# Designing a minibinder against a DUF86 domain-containing protein

A loop tyrosine, followed directly by a pair of arginines, stands out in this otherwise largely helical site on a DUF86 domain-containing protein from a Calditrichota bacterium.

Target sequence: MSQRNEIYVVDILHAARLVQSFLLNVDRGAFDRDIMRQSAVIHQLMVIGEAAKHISQQFKDDHPEVPWKDMAGMRDILIHAYRRINLDEVWSAAKVHVPDLIRQIEPLMPSNQ

Starting minibinder, 77 residues: MEELARFLLSLGNPNIFIGFVIIIHLARSDDDDEEVRKYMEESLSYMAEDLREMGFSEEEVEEVLDGIREIVRELRS

In silico complex, binder last:
Amino acid sequence: MSQRNEIYVVDILHAARLVQSFLLNVDRGAFDRDIMRQSAVIHQLMVIGEAAKHISQQFKDDHPEVPWKDMAGMRDILIHAYRRINLDEVWSAAKVHVPDLIRQIEPLMPSNQ
Amino acid sequence: MEELARFLLSLGNPNIFIGFVIIIHLARSDDDDEEVRKYMEESLSYMAEDLREMGFSEEEVEEVLDGIREIVRELRS
């Protein structure tokens, strides 16, 4: 139980840090013009949302400060956009929600990661 | 997979390429629920429509879709 949740916590944090690195010194206009960057960010948001869905409800209940619902919502935004990617929602998730989830999940990292 | 990914990226349509990226991610997932199956079906249908609008023939469109379906099959096996 706790070892599996810790794996998902590591996955979430790693993916979230990648999102930040992909957007370092990148404004919204540059993001809109760069399909490769868009796809890289979107892939990591999927990883975050899927990992969050695998974390046990008990673990989520023990850590209510963590925005578990926002993480799951990251995947839902993408998987319901069958044809047109909503870049406003992607940008908001990446620039607003990702920094917040990093701050809240970092204290949960297992020792040495 | 790399050849198909490069081709799709070269088209300059973010919805086509990102749809492909999401499909590949979902194919690697252990989840095979109805939501995932719906995404794959609908996304491929819209991709086909976008390819037709770009001027690809029906044969060319089906070749692309079949290529994606084969990759999904391989990733899930």

All structures and outcomes here come from computation, not from measurement. Each mutant is compared with the baseline, the best design so far, and every swap is made in the binder.

## Helix 2 and its leading residues

How does P14->L alter the interaction between binder and target?

Result: The predicted interaction is greatly diminished. P14, early in helix 2, rests against target I35, whereas L14 meets target E50 in a different binding pose. Proline's rigid ring may help shape this end of the helix.

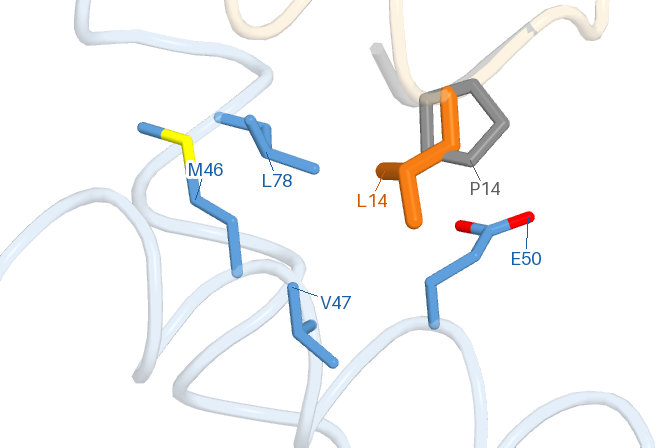
P14->L with the old binder laid onto the new pose: old side chain gray, new one orange, and target M46, V47, E50 and L78 blue. Throughout, dashed lines are the polar contacts of just the one model drawn; the text goes by what most predictions agree on, which may be fewer bonds.

Can F17->Y be regarded as beneficial for engaging the target?

Result: No, it is predicted to be inconsequential. The helix 2 ring keeps target I35 and S39 but loses M36, suggesting that this particular contact is dispensable.

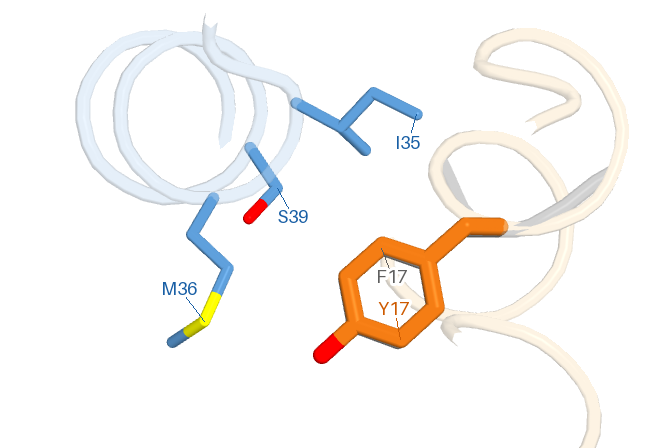
F17->Y beside target I35, M36 and S39.

Is the interaction likely to be reinforced by N15->D?

Result: Yes, it is predicted to be reinforced, and this mutant becomes the baseline. Like asparagine, D15 lies against target R83 and R84 and hydrogen-bonds to the backbone of target I85. It adds a salt bridge to R84, as does binder D50. Aspartate probably helps by offering the arginines a complementary charge in nearly the same shape.

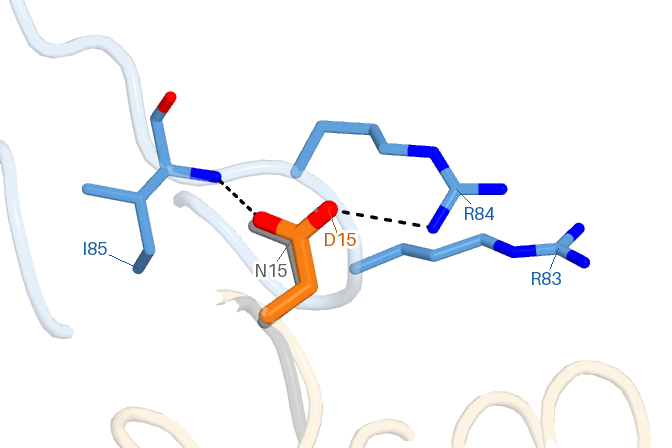
N15->D with target R83, R84 and I85.

## Helices 2 and 3 and the loop between them

Does binding drop in the Y46->V mutant?

Result: Yes, predicted binding drops sharply. Y46 on helix 3 spans target Y82 and R83, but the smaller valine reaches only R83. Binder D50 and E53 also lose their salt bridges to R83, and binder D15 its packing there, so the ring may hold that arginine in place.

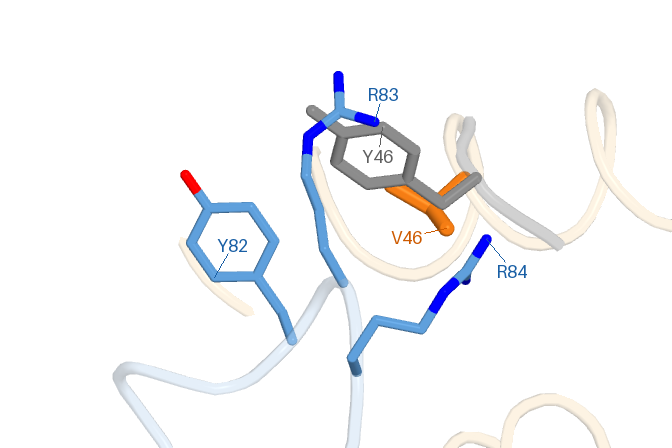
Y46->V with target Y82, R83 and R84.

What does K38->Y do to the interaction?

Result: The modelled interaction is diminished. Either side chain on helix 3 leans on target Y82, so the contacts do not explain the loss.

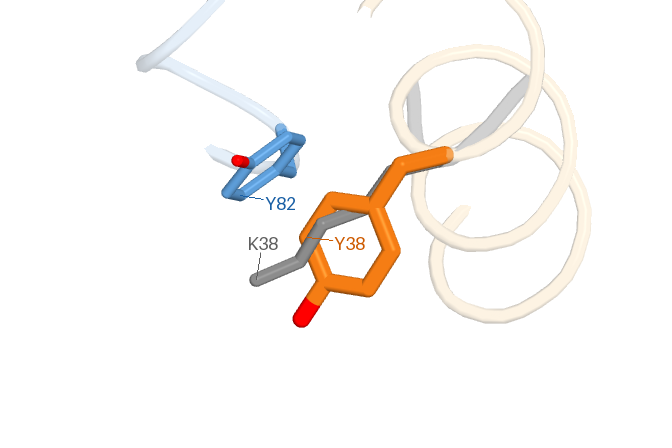
K38->Y next to target Y82.

Can L26->E be considered beneficial?

Result: No, it is predicted to be highly detrimental. L26 on helix 2 nestles against target M46 and I79. Glutamate trades these for a salt bridge to target R75, and binder H25 lets go of target H43. New packing by binder I18 and I22 does not compensate, and a charge seems ill suited to this nonpolar patch.

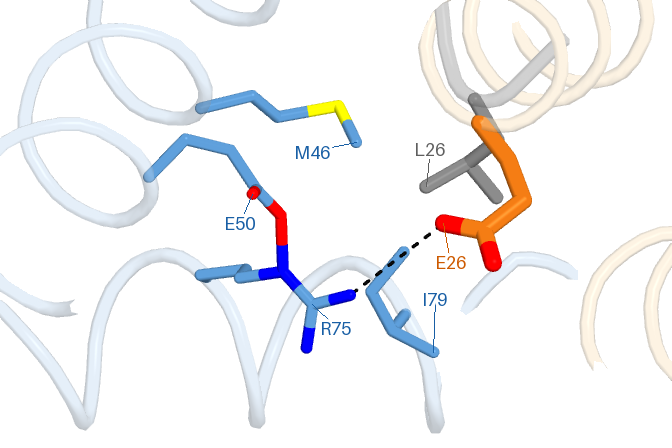
L26->E among target M46, E50, R75 and I79.

Is K38->R likely to reinforce the interaction?

Result: No, it is expected to stay much as it is. Arginine lies against target Y82 just as lysine does. Given the tyrosine mutant, this position may prefer a flexible, positive side chain.

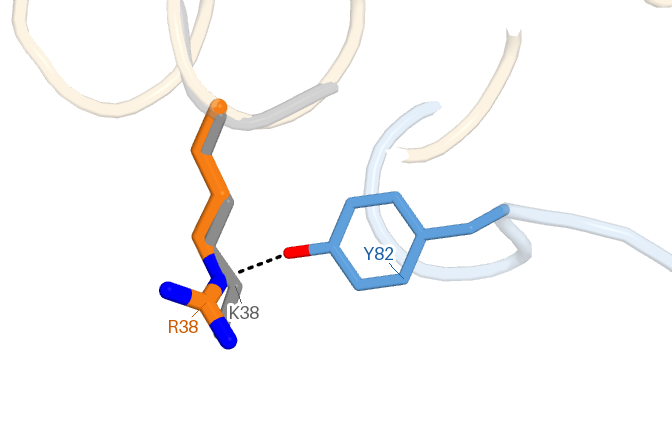
K38->R next to target Y82.

Judge the E35->H mutant: does binding drop?

Result: Yes, computed binding drops steeply. E35 on helix 3 forms a salt bridge with target R75, touches target I79 and hydrogen-bonds to target H80. Histidine retains I79 and H80 but gives up the salt bridge, which apparently matters more than relieving the like charge near target D76.

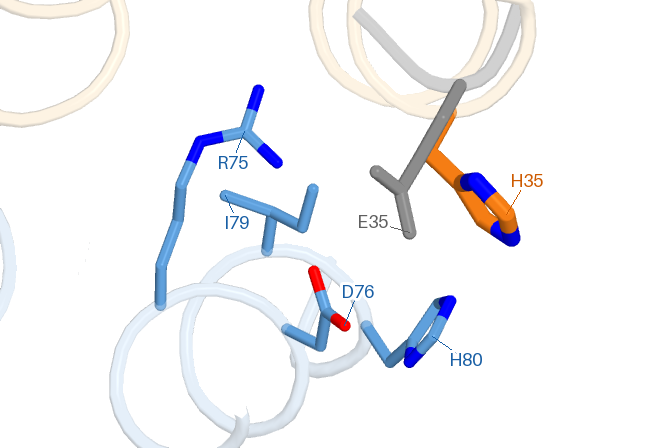
E35->H with target R75, D76, I79 and H80.

How does D31->Q change the interaction?

Result: The predicted interaction is much diminished. In the baseline, loop residue D31 pairs with target K53, despite the like charge of target E50 nearby. With glutamine the binder sits differently, and Q31 touches target I35 and hydrogen-bonds to the backbone of target R33 and I35. The lost charge may have helped orient the binder.

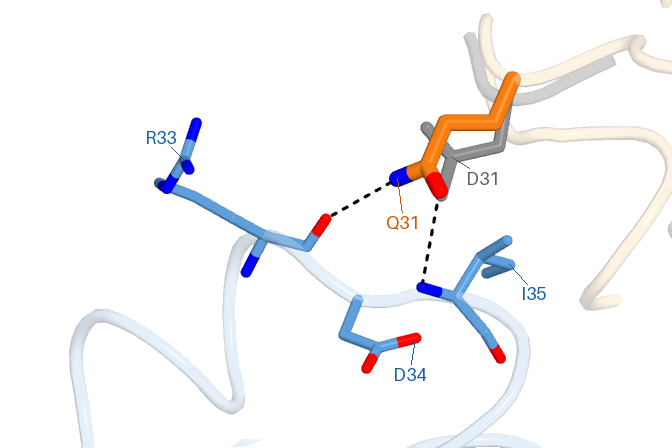
D31->Q with target R33, D34 and I35, the old binder overlaid on the new pose.

Does L26->H benefit engagement of the target?

Result: No, it is modelled as strongly detrimental. Histidine keeps target I79 but loses target M46, which binder I22 picks up, and binder H25 again parts from target H43. Both polar replacements point to a need for leucine's hydrophobic fit.

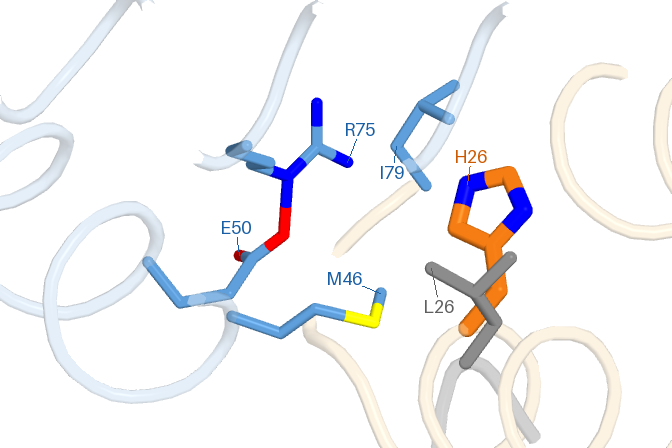
L26->H among target M46, E50, R75 and I79.

Is the interaction likely to be strengthened by D31->E?

Result: No, the prediction leaves it about as it is. The longer acid forms its salt bridge with target R75 instead of K53, and binder E49 gains packing against target R83. Set beside the glutamine mutant, this suggests that charge matters more than length in this loop.

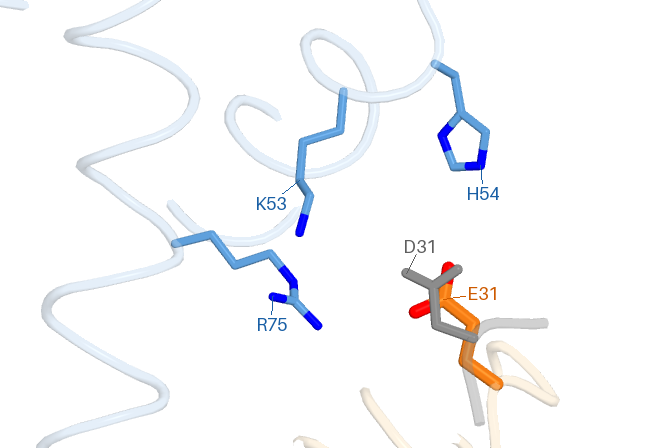
D31->E with target K53, H54 and R75.

## Helix 3 and the target's loop

Does binding fall in the S43->D mutant?

Result: Yes, predicted binding falls a long way. S43 only grazes target Y82, while aspartate presses against it. Binder D15 loses its packing with target R84 and its hydrogen bond to target I85. Binder I22 moves from target I42 to M46 and I79, and binder H25 bonds to target R75. An acid here may unsettle the fit against the target's loop.

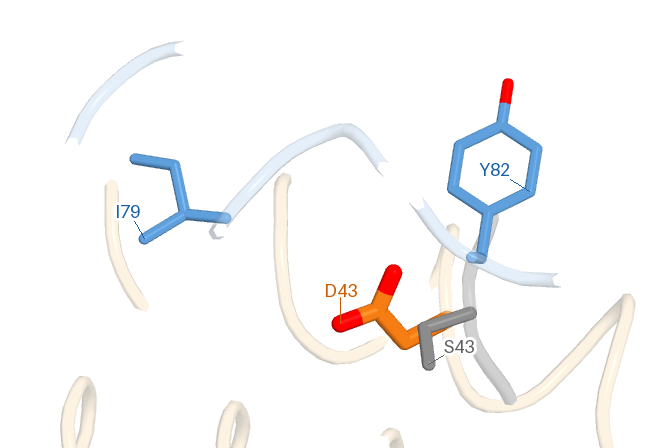
S43->D near target I79 and Y82.

How does S43->K alter the interaction?

Result: The predicted interaction is enhanced, and the swap joins N15->D in the baseline. Where serine hardly reaches the target, lysine hydrogen-bonds to the backbone of target Y82 and R83. Its long arm and positive tip plausibly suit backbone carbonyls, as aspartate would not. Binder I18 and E49 also gain packing with target Q38 and R83, respectively.

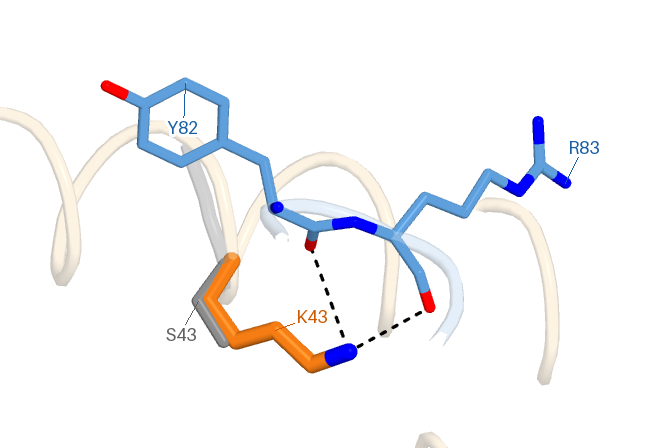
S43->K with target Y82 and R83.

Can D50->Y be regarded as beneficial?

Result: No, it is computed to be very detrimental. D50 forms salt bridges with target R83 and R84, whereas tyrosine finds no lasting partner and the binder adopts another pose. The acid probably anchors helix 3 to the arginines.

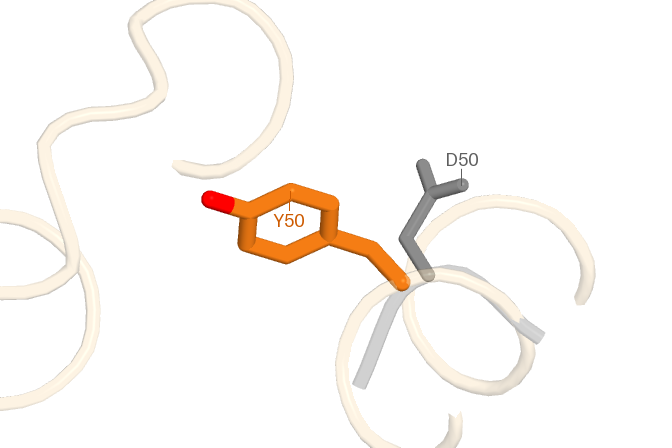
D50->Y, with the old binder overlaid on the new pose.

Is Y46->S likely to reinforce the interaction?

Result: No, it is predicted to be badly undermined. Serine loses the ring's hold on target Y82 and R83, gains nothing steady in return, and the pose changes. As with valine, a small side chain seems unable to cover this surface.

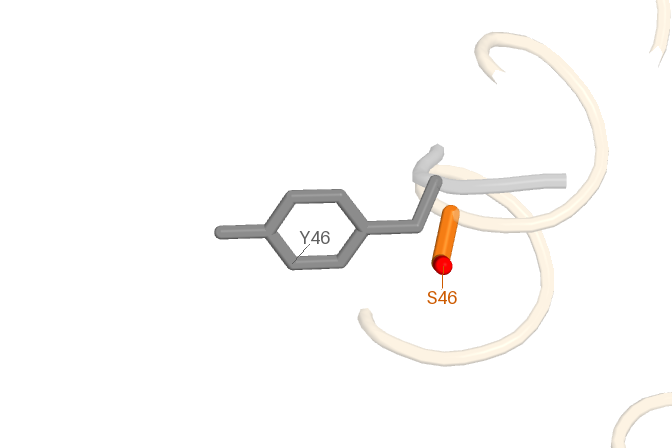
Y46->S, with the old binder laid onto the new pose.

## Across the target's helices

Judge the P14->A mutant: does binding drop?

Result: Yes, modelled binding drops markedly. Like leucine, alanine leaves target I35 for target E50 in an altered pose. Since small and large replacements fare alike, proline's backbone constraint is a likelier explanation than size.

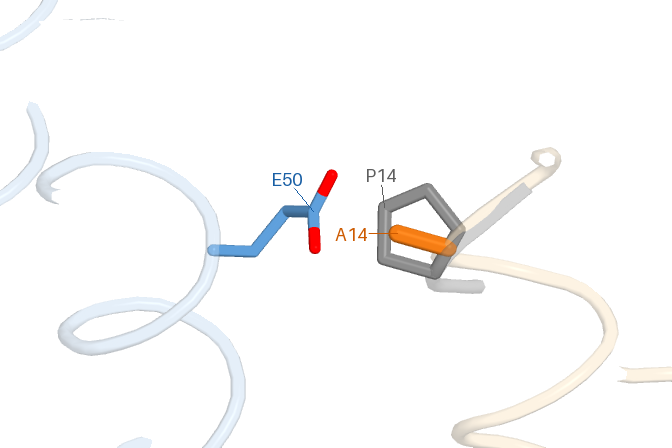
P14->A beside target E50, the old binder overlaid on the new pose.

What effect does E35->L have on the interaction?

Result: The computed interaction is diminished. Leucine maintains none of glutamate's contacts with target R75, I79 and H80. Binder I22 and H25 gain contacts while binder D15, F17 and I18 each lose some packing. A nonpolar side chain appears to be a poor substitute beside the target's arginine.

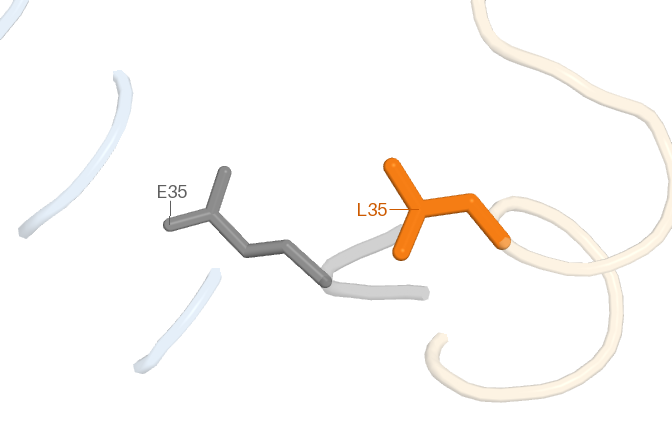
E35->L, with the old binder superimposed on the new pose.

Can I18->W be counted as beneficial?

Result: No, it is predicted to be severely detrimental. I18 on helix 2 fits among target Q38, S39, I42 and I85. Tryptophan lies against target H43 and M46 instead, and binder H25 loses its hydrogen bond to H43. The indole is probably too bulky for isoleucine's niche.

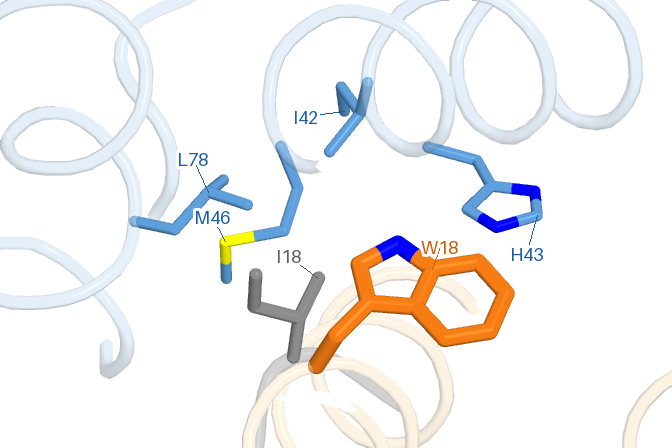
I18->W with target I42, H43, M46 and L78, the old binder overlaid on the new pose.

Is the interaction likely to be reinforced by E35->N?

Result: No, it is expected to be undermined. Short, neutral asparagine keeps no stable hold on target R75, I79 or H80, and binder D15 loses its packing with target R83. Every replacement here removes the salt bridge to R75, a plausible shared cause, though the contacts do not explain why histidine costs the most.

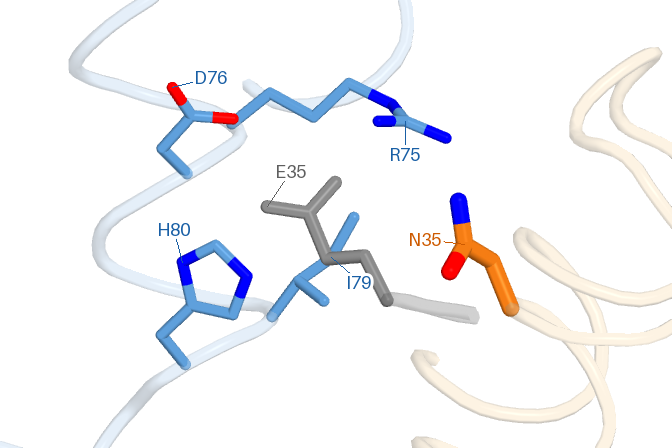
E35->N with target R75, D76, I79 and H80.

## The whole interface

The best design carries N15->D + S43->K. It is predicted to bind far better than the starting design, and its interface is modelled with confidence.

Final sequence: MEELARFLLSLGNPDIFIGFVIIIHLARSDDDDEEVRKYMEEKLSYMAEDLREMGFSEEEVEEVLDGIREIVRELRS

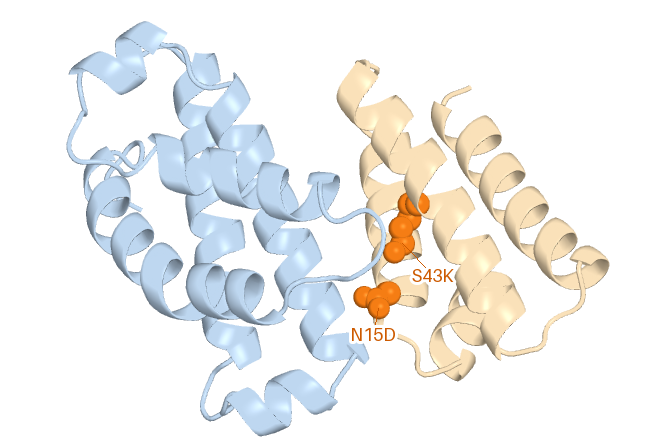
The final complex, with the target pale blue, the binder pale orange, and the side chains from N15->D + S43->K as orange spheres.

At the target's loop, the predictions favor acids at binder positions 15 and 50 facing target R83 and R84, a long, positive hydrogen-bond donor at 43 to reach the backbone, and a tyrosine at 46 lying across target Y82 and R83. Lysine or arginine suits binder position 38.

Along the target's helices, they favor proline at binder position 14, a compact hydrophobic residue at 18, and leucine at 26 against target M46 and I79, with either phenylalanine or tyrosine at 17. Binder positions 31 and 35 do best as acids, which pair with target R75 in the final model.

The predictions weigh against removing the binder's negative charge at 31, 35 or 50, placing one at 43, or replacing proline at 14. They also disfavor tryptophan at 18, polar residues at 26, tyrosine at 38 and small side chains at 46.